Side-chain swaps in a minibinder against Roseivivax heme oxygenase

The target was heme oxygenase from Roseivivax, a member of the enzyme family that breaks down heme, and the sequence used may represent one domain of the protein. The site was mostly helical, with a stretch of aromatic, aliphatic and glycine residues bordered by arginines and glutamates. All structures and binding effects described here came from computation, and none from experiment.

Target sequence: MIHQRIATPAGGASRARLREATQDAHRSVEECFAPFMAAPAPHLDRFMAAQLTALVALRAHGGPGVVSEDAALLDALIDDLSADLAGRVLPGLPQGRPLLPEAVSYLTLGSRLGTEVIKRRLTEARLAVPRAFAARPPSLAWQAFRTRIDGLEGDEVALSALIEDARRGFELFRAAAGLHGFGTAEMAT

Starting 67-residue binder: MKLSEEEIAEKIDEIIREFSSFFLYDGFDRLQELASNPENKKILKRLVSKADPSDREIFYSLLEALE

The two are predicted to dock like this:
Amino acid sequence: MIHQRIATPAGGASRARLREATQDAHRSVEECFAPFMAAPAPHLDRFMAAQLTALVALRAHGGPGVVSEDAALLDALIDDLSADLAGRVLPGLPQGRPLLPEAVSYLTLGSRLGTEVIKRRLTEARLAVPRAFAARPPSLAWQAFRTRIDGLEGDEVALSALIEDARRGFELFRAAAGLHGFGTAEMAT
Amino acid sequence: MKLSEEEIAEKIDEIIREFSSFFLYDGFDRLQELASNPENKKILKRLVSKADPSDREIFYSLLEALE
């Protein structure tokens, strides 16, 4: 039984399905990083390392078809995190088959939209805000992405493939979290 | 479309639930939709001013990004 009976009228139905079909994968990533969100100071270095590991893997799985603005946002985030970690060499994730371009965009844009939440948690904890988390939300790029996904209306093969690869994108973040010691039986208060 | 104060408060609570997330997909879209009506935006800003300080600051930053 699918979660939706009938797609909503034109516009938004594909985005809603993408969100719903990936929400468990998304939640699993958030749960891994809950210790950072609860207490940023002791976890910030490890959190940045995990994010950088995940984003490098995301970029490595992206093909030349990633929208140039979205690829530039991803590259900038990687560069900022690398600079924030003083160019530290980190373990990588295994290379798998390529991700669809829009899956790379989905993970990139979601991550960039969320930097305001991270920035506020850091400011609240009286920590300096690393370069990676000081960027403005990419509202125009996100609007453009929504338009492209709405254009998948009626293309079940394309949408199903995108959902699968978005889940794989979230799994890169979950795997990176584990690699850096998040997601073990660590208690969040 | 104009919403009641109770409906706006409910939508604010939905958005706040996303402030534990660093993949802020629906929260941003919901805020943009709510703020698109000037009357709703006025009520939104008043209710947000009473929210927990950290949530309030995220709201203000996101609203600024939408302008």
């Amino acid at each position: 039984m699918i979660h939706q009976r009938i797609a909503t009228p034109a516009g938004g139905a594909s985005r809603a399905r993408l969100r719903e079909a990936t929400q468990d994968a998304h939640r699993s990533v958030e749960e891994c990083f809950a210790p950072f969100m609860a207490a940023p100071a002791p976890h910030l270095d490890r959190f940045m390392a995990a994010q950088l590991t995940a984003l490098v893997a995301l970029r490595a799985h992206g093909g030349p078809g990633v929208v140039s603005e979205d690829a530039a946002l991803l590259d900038a985030l990687i560069d900022d995190l690398s600079a924030d970690l003083a160019g530290r060499v980190l373990p990588g994730l295994p290379q798998g088959r390529p991700l669809l371009p829009e899956a790379v965009s989905y993970l990139t844009l979601g991550s960039r939209l969320g930097t305001e939440v991270i920035k506020r948690r850091l400011t609240e904890a009286r920590l300096a805000v690393p370069r990676a988390f000081a960027a403005r939300p990419p509202s125009l790029a996100w609007q453009a992405f929504r338009t492209r996904i709405d254009g998948l209306e009626g293309d079940e093969v394309a949408l199903s493939a995108l959902i699968e690869d978005a889940r794989r994108g979230f799994e890169l973040f979950r795997a990176a979290a584990g690699l850096h010691g998040f997601g073990t039986a660590e208690m969040a208060t | 479309m104009k919403l009641s104060e109770e409906e706006i408060a409910e939508k604010i609570d939905e958005i706040i639930r996303e402030f534990s997330s660093f993949f802020l997909y629906d929260g941003f879209d919901r805020l943009q939709e709510l703020a698109s009506n000037p009357e709703n935006k006025k009520i939104l800003k008043r209710l947000v001013s009473k929210a927990d300080p950290s949530d309030r600051e995220i709201f203000y930053s996101l609203l600024e990004a939408l302008e």

In the starting model, a binder loop spanning F19 to L24 lay along the site. The binder's helix 2 contacted the region around the target's W142, and its helix 4 lay against the target's E116, V117, R120 and P137. Each candidate carried one or more swaps in the binder and was compared with the working design, the best sequence found up to that point.

The first candidate combined S21N, L24K and R30Y and gave a large predicted loss in binding. It could not be placed reliably on the target. In the working design, loop residue S21 had hydrogen bonded to the target's H26 and E30, while L24 rested against the target's L113 and made a backbone hydrogen bond to G110. The binder's R30, in helix 2, had no stable contact. A larger amide at 21 or a charge at 24 may have disturbed the loop, but the effects could not be separated.

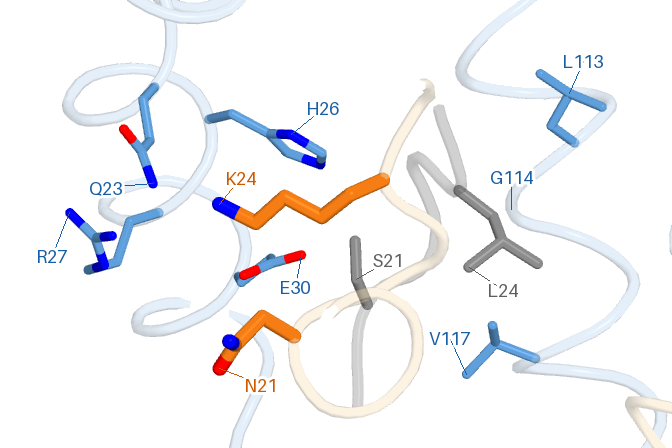
S21N and L24K near the target's H26, E30, L113 and G114, with old side chains in gray, new ones in orange and target residues in blue. Throughout, dashed lines are the polar contacts of just the one model drawn; the text follows the consensus of the predictions, so the two can differ.

F23V, L62N and A65V together also produced a large predicted loss, again without a dependable bound model. Loop residue F23 had sat among the target's H26, V29, L107, G110, S111, F170 and F173. In helix 4, L62 had only grazed the target's E116 and P137, and A65 had leaned on P137. Valine is too short to fill the space of a phenyl ring, making F23V a likely cause, although it was not tested alone.

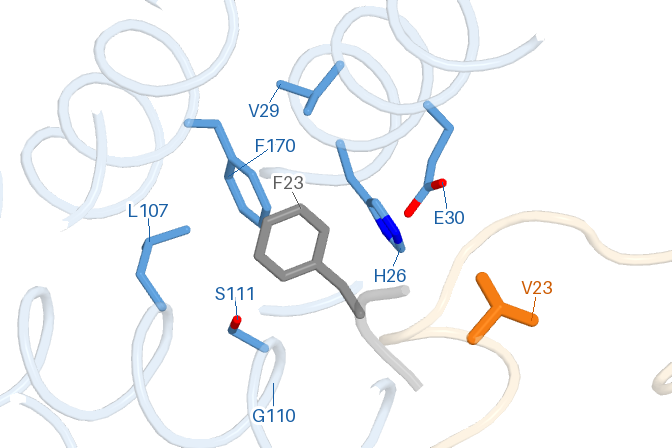
F23V laid onto the earlier design's pose, among the target's H26, V29, L107, S111 and F170.

Pairing L24V with Y25P led to a predicted loss, and the binding arrangement became uncertain. Y25, at the start of helix 2, had contacted the target's H26, Y106, G110, W142 and F170 and hydrogen bonded to the Y106 backbone. Proline removes that ring and restricts the main chain, while valine shortens the side chain that faced the target's L113. Either swap could have been responsible.

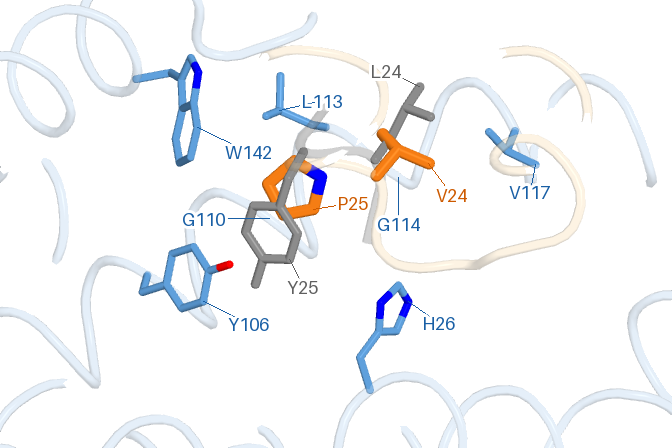
Y25P and L24V beside the target's Y106, G110, L113 and W142.

S54D left predicted binding essentially unchanged and was not kept. The serine, in helix 4, had been at the fringe of the target's R120 and E124. Aspartate formed a salt bridge with R120 but also brought a negative charge close to E124, and the bridge from the binder's D29 to the target's R15 disappeared. These effects may have cancelled out.

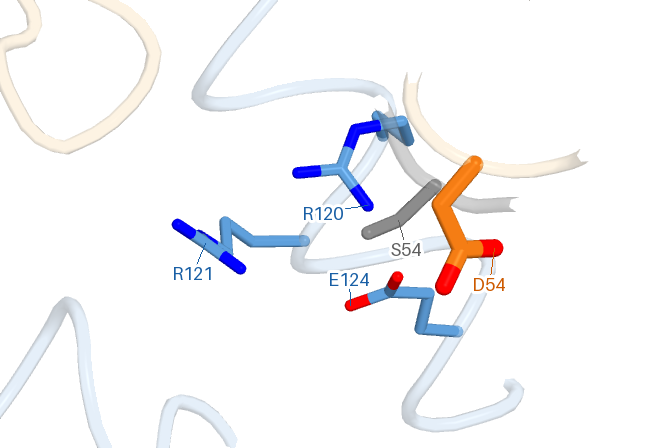
S54D with the target's R120, R121 and E124.

A predicted loss followed the pair L24E and E57Y, for which no trustworthy complex emerged. The binder's E57, in helix 4, had made no consistent contact at this stage, whereas L24 had covered the target's L113. Placing a carboxylate against that nonpolar side chain was a plausible cost, though the tyrosine could also have contributed.

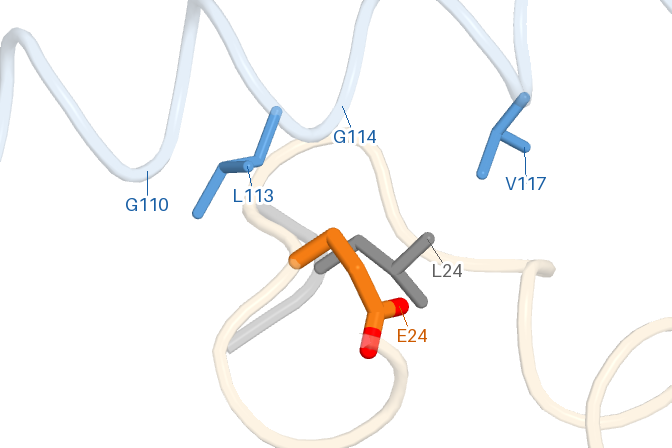
L24E next to the target's G110, L113, G114 and V117.

F23N, made on its own, caused a large predicted loss and left the binder without a well-defined position. Asparagine is small and polar, a poor substitute for a ring surrounded by the target's V29, L107, F170 and F173. This single swap supported the view that F23 anchored the loop through nonpolar burial.

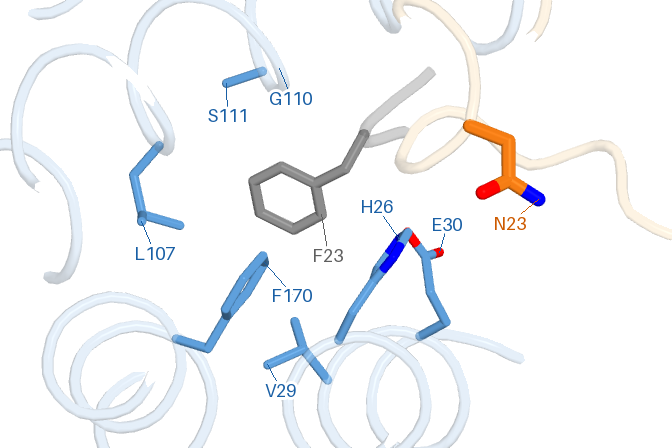
F23N laid onto the earlier design's pose, with the target's H26, V29, L107 and F170.

With D26Q and R30W, both in helix 2, there was no appreciable predicted change. The binder's D26 had formed a salt bridge with the target's R19, and glutamine retained the contact as a hydrogen bond. Tryptophan at 30 found no lasting partner, like the arginine before it. Elsewhere, the binder's E33 gained a salt bridge to the target's R146, while D29 lost its hydrogen bond to the target's W142. The starting sequence remained the working design.

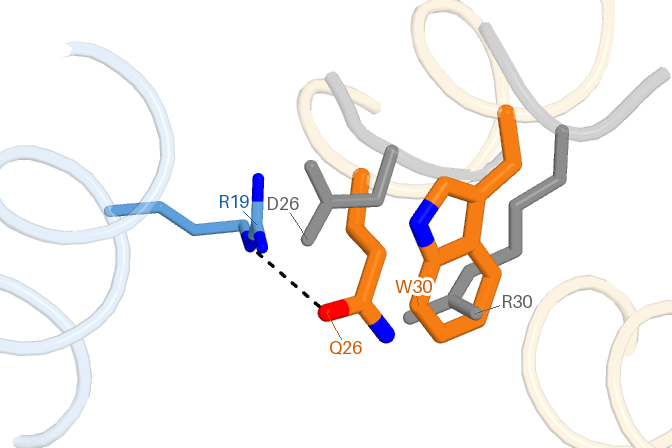
D26Q and R30W, shown with the target's R19.

The single swap F22Q yielded a predicted gain. In the loop, phenylalanine had lain against the target's E30, F33, F47 and I118. Glutamine kept contact with F33 and I118 and added a hydrogen bond to the target's Q51, although the backbone bonds from binder positions 22 and 23 to E30 were no longer seen. This largely nonpolar pocket thus held a polar partner, and satisfying it may have been worth more than the ring's extra bulk. F22Q entered the working design.

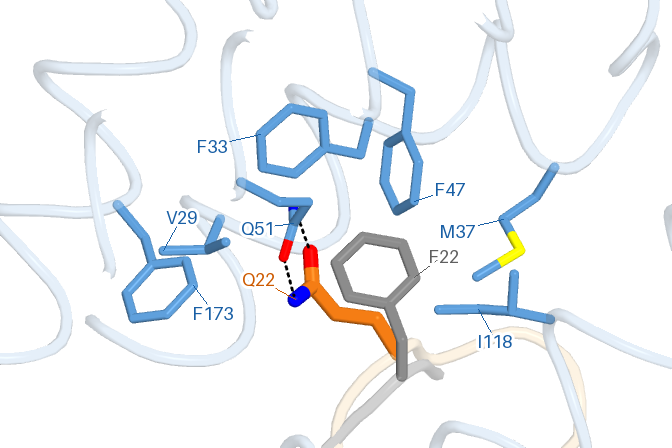
F22Q among the target's F33, F47, Q51 and I118.

E57F resulted in a predicted loss. In the updated model, this helix 4 glutamate lay against the target's R120, and phenylalanine touched both K119 and R120. The backbone hydrogen bond from the binder's F19 also moved from the target's R121 to R120. An acidic side chain probably suited this positively charged surface better than a hydrophobic ring did.

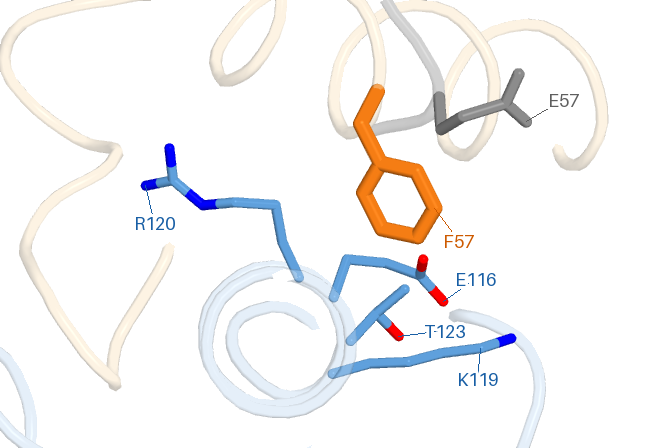
E57F near the target's E116, K119, R120 and T123.

For F28Y, too, the outcome was a predicted loss. F28, in helix 2, had nestled against the target's L113, S139 and W142. Tyrosine kept L113 and W142 but lost S139, and its hydroxyl gained no hydrogen bond. The added polar group may have been hard to accommodate in that space.

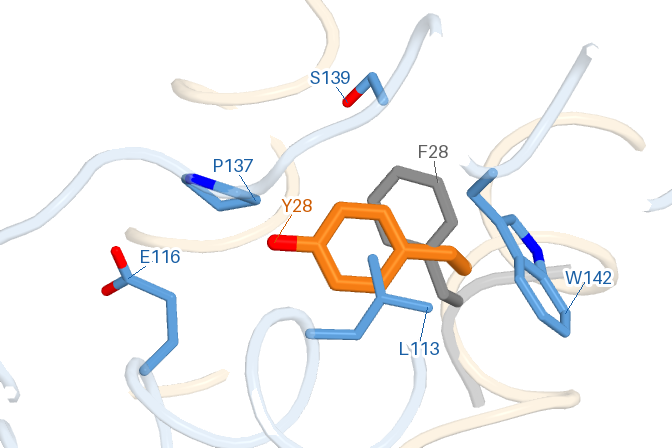
F28Y with the target's L113, P137, S139 and W142.

Q32L and S61G together brought a predicted gain. In helix 2, Q32 had hydrogen bonded to the target's R146, whereas leucine lay against both Q143 and R146, whose long side chains offer some nonpolar surface. In helix 4, glycine gave up the serine's hydrogen bond to the target's E116 and kept only slight contact. The loop also adjusted, with Q22 gaining a backbone bond to the target's G114 and L24 losing its bond to G110. Neither swap could be credited individually, and both were carried forward.

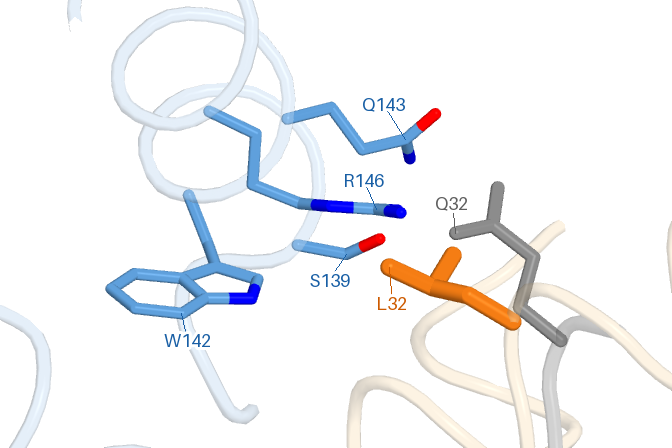
Q32L beside the target's W142, Q143 and R146.

The combination of Q22I, G61L and E64Q incurred a large predicted loss. Isoleucine contacted the target's F33, M37, F47 and I118 and made a backbone bond to E30, but the hydrogen bonds to Q51 and G114 were gone. Leucine at 61 pressed against the target's E116, while the binder's I58 lost contact with E116 and V117, suggesting that helix 4 had been displaced. Glutamine at 64, in the same helix, gave up a salt bridge to the target's R136. The result agreed with a preference for glutamine at 22, but did not isolate it.

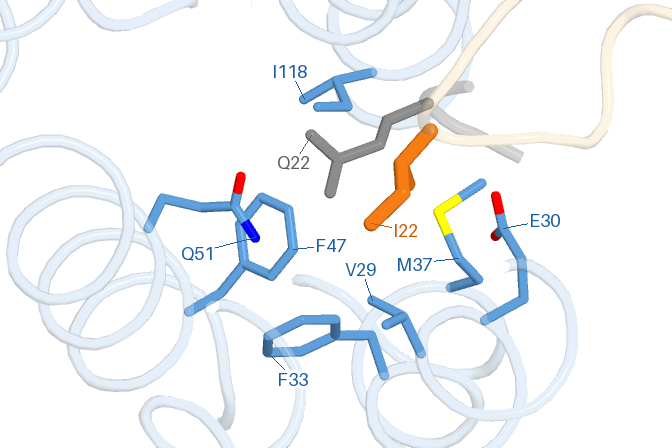
Q22I among the target's F33, M37, F47, Q51 and I118.

E64K alone made little difference to predicted binding and was not retained. It replaced the salt bridge to the target's R136 with two neighboring positive charges, while preserving side-chain contact. That bridge therefore seemed to contribute little, perhaps because it lay at the edge of the site, and its removal was an unlikely explanation for the preceding loss.

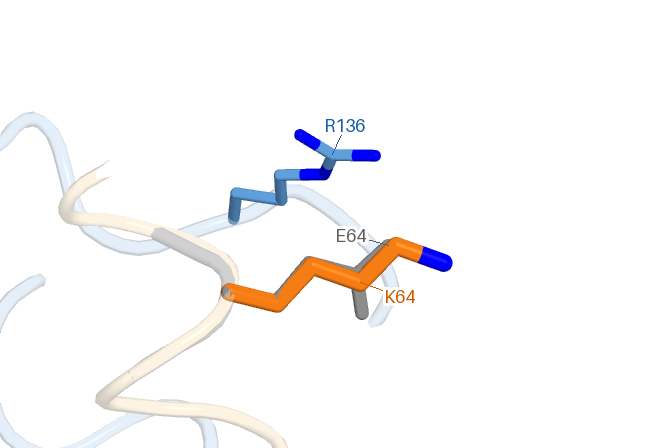
E64K next to the target's R136.

When Q22N, E64K and L66I were combined, the predicted loss was large and no reliable placement was obtained. Since E64K had been neutral alone, suspicion fell on the other swaps. L66, in helix 4, had only brushed the target's S139, whereas Q22 had bonded to Q51 and G114. Asparagine is one methylene shorter than glutamine and may have been unable to reach Q51 with the loop in place.

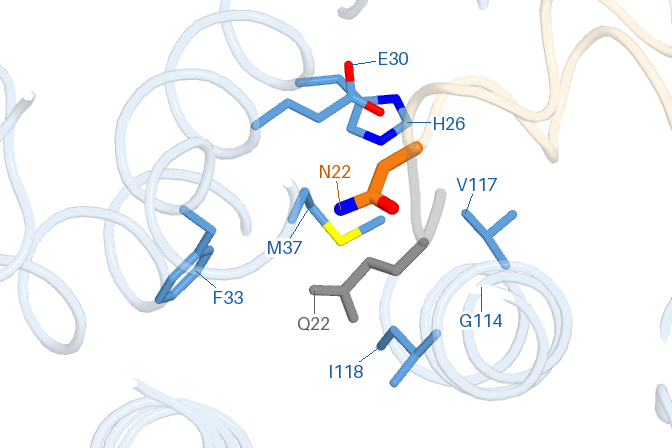
Q22N with the target's E30, F33, G114 and I118.

Y25I, L62M and A65S jointly delivered a predicted gain. Isoleucine at 25 kept contact with the target's Y106, G110 and W142, but gave up R19, H26, F170 and the hydrogen bond to Y106. Methionine at 62 lay against the target's E116, as leucine had. Serine at 65 stayed against the target's P137 and added a backbone hydrogen bond to S139, while the binder's D29 lost its salt bridge to the target's R15. The contacts did not clearly explain the gain, but tyrosine was evidently dispensable at 25 in this combination. All three swaps joined the working design.

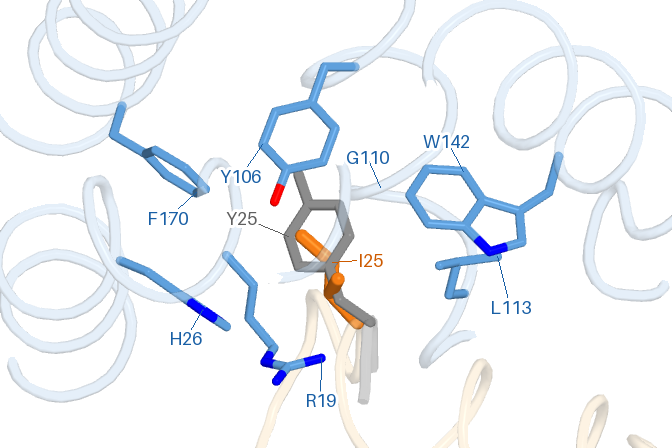
Y25I among the target's H26, Y106, G110, W142 and F170.

L24F registered a predicted loss. Phenylalanine touched the same target residues as leucine, L113 and G114. The binder's Q22 and F23 each gained a contact, and its S54 lost a hydrogen bond to the target's E124. These small shifts gave no clear cause, although the ring may have fitted less well against the target helix.

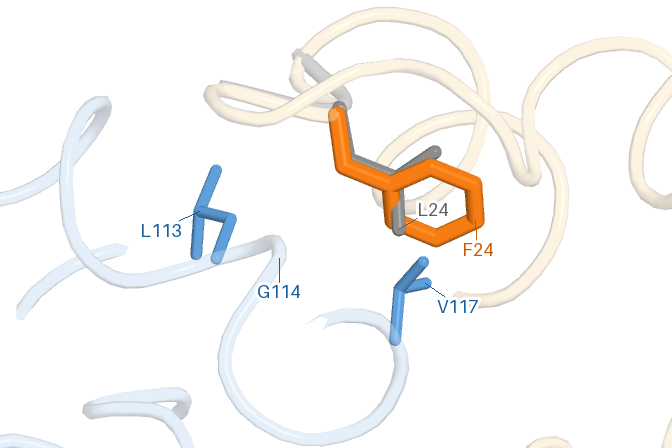
L24F against the target's L113, G114 and V117.

A candidate carrying L24P, E57F and L66M showed a large predicted loss. Proline contacted the target's L113, G114 and V117, phenylalanine spread over K119, R120 and T123, and methionine remained marginal near S139. In the binder loop, F19 lost its contact with the target's V117 and its backbone bond to R121, and Q22 lost a backbone bond to the target's E30. Proline may have distorted the loop, adding to the cost seen earlier for E57F alone.

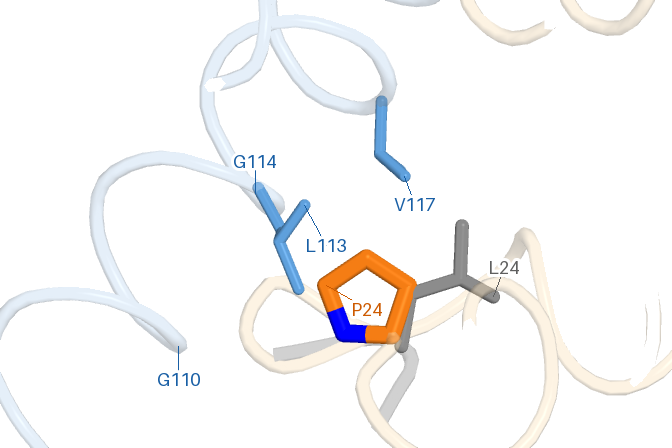
L24P with the target's G110, L113, G114 and V117.

The best design overall carried F22Q, Y25I, Q32L, S61G, L62M and A65S. It showed a large predicted gain over the start, and its interface was modelled with confidence.

Final sequence: MKLSEEEIAEKIDEIIREFSSQFLIDGFDRLLELASNPENKKILKRLVSKADPSDREIFYGMLESLE

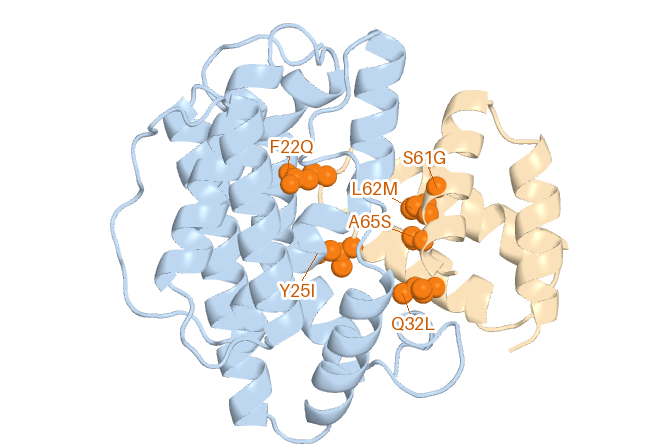
The final complex, with the target in pale blue, the binder in pale orange and side chains that differ from the start as orange spheres.

The predictions favored an interface centered on the binder's loop and the adjoining part of helix 2. Position 23 called for a large nonpolar ring against the target's L107, F170 and F173, and position 22 for a glutamine able to reach the target's Q51. Leucine was preferred at 24, against the target's L113 and G114, as every candidate that replaced it fared worse, although only phenylalanine was tested alone. Isoleucine at 25 and phenylalanine at 28 provided nonpolar contact with the target's W142. Around this core, the best model placed D29 and L32 against the target's R146, glutamate at 57 beside R120, and glycine, methionine and serine at 61, 62 and 65, with the swaps at 25, 32, 61, 62 and 65 supported only in combination. The predictions argued against a small polar residue at 23, a hydroxyl on the ring at 28 and phenylalanine at 24 or 57, and less directly against charge at 24, proline at 24 or 25 and bulk at 61. Adding or removing peripheral salt bridges at 26, 54 and 64 made little predicted difference.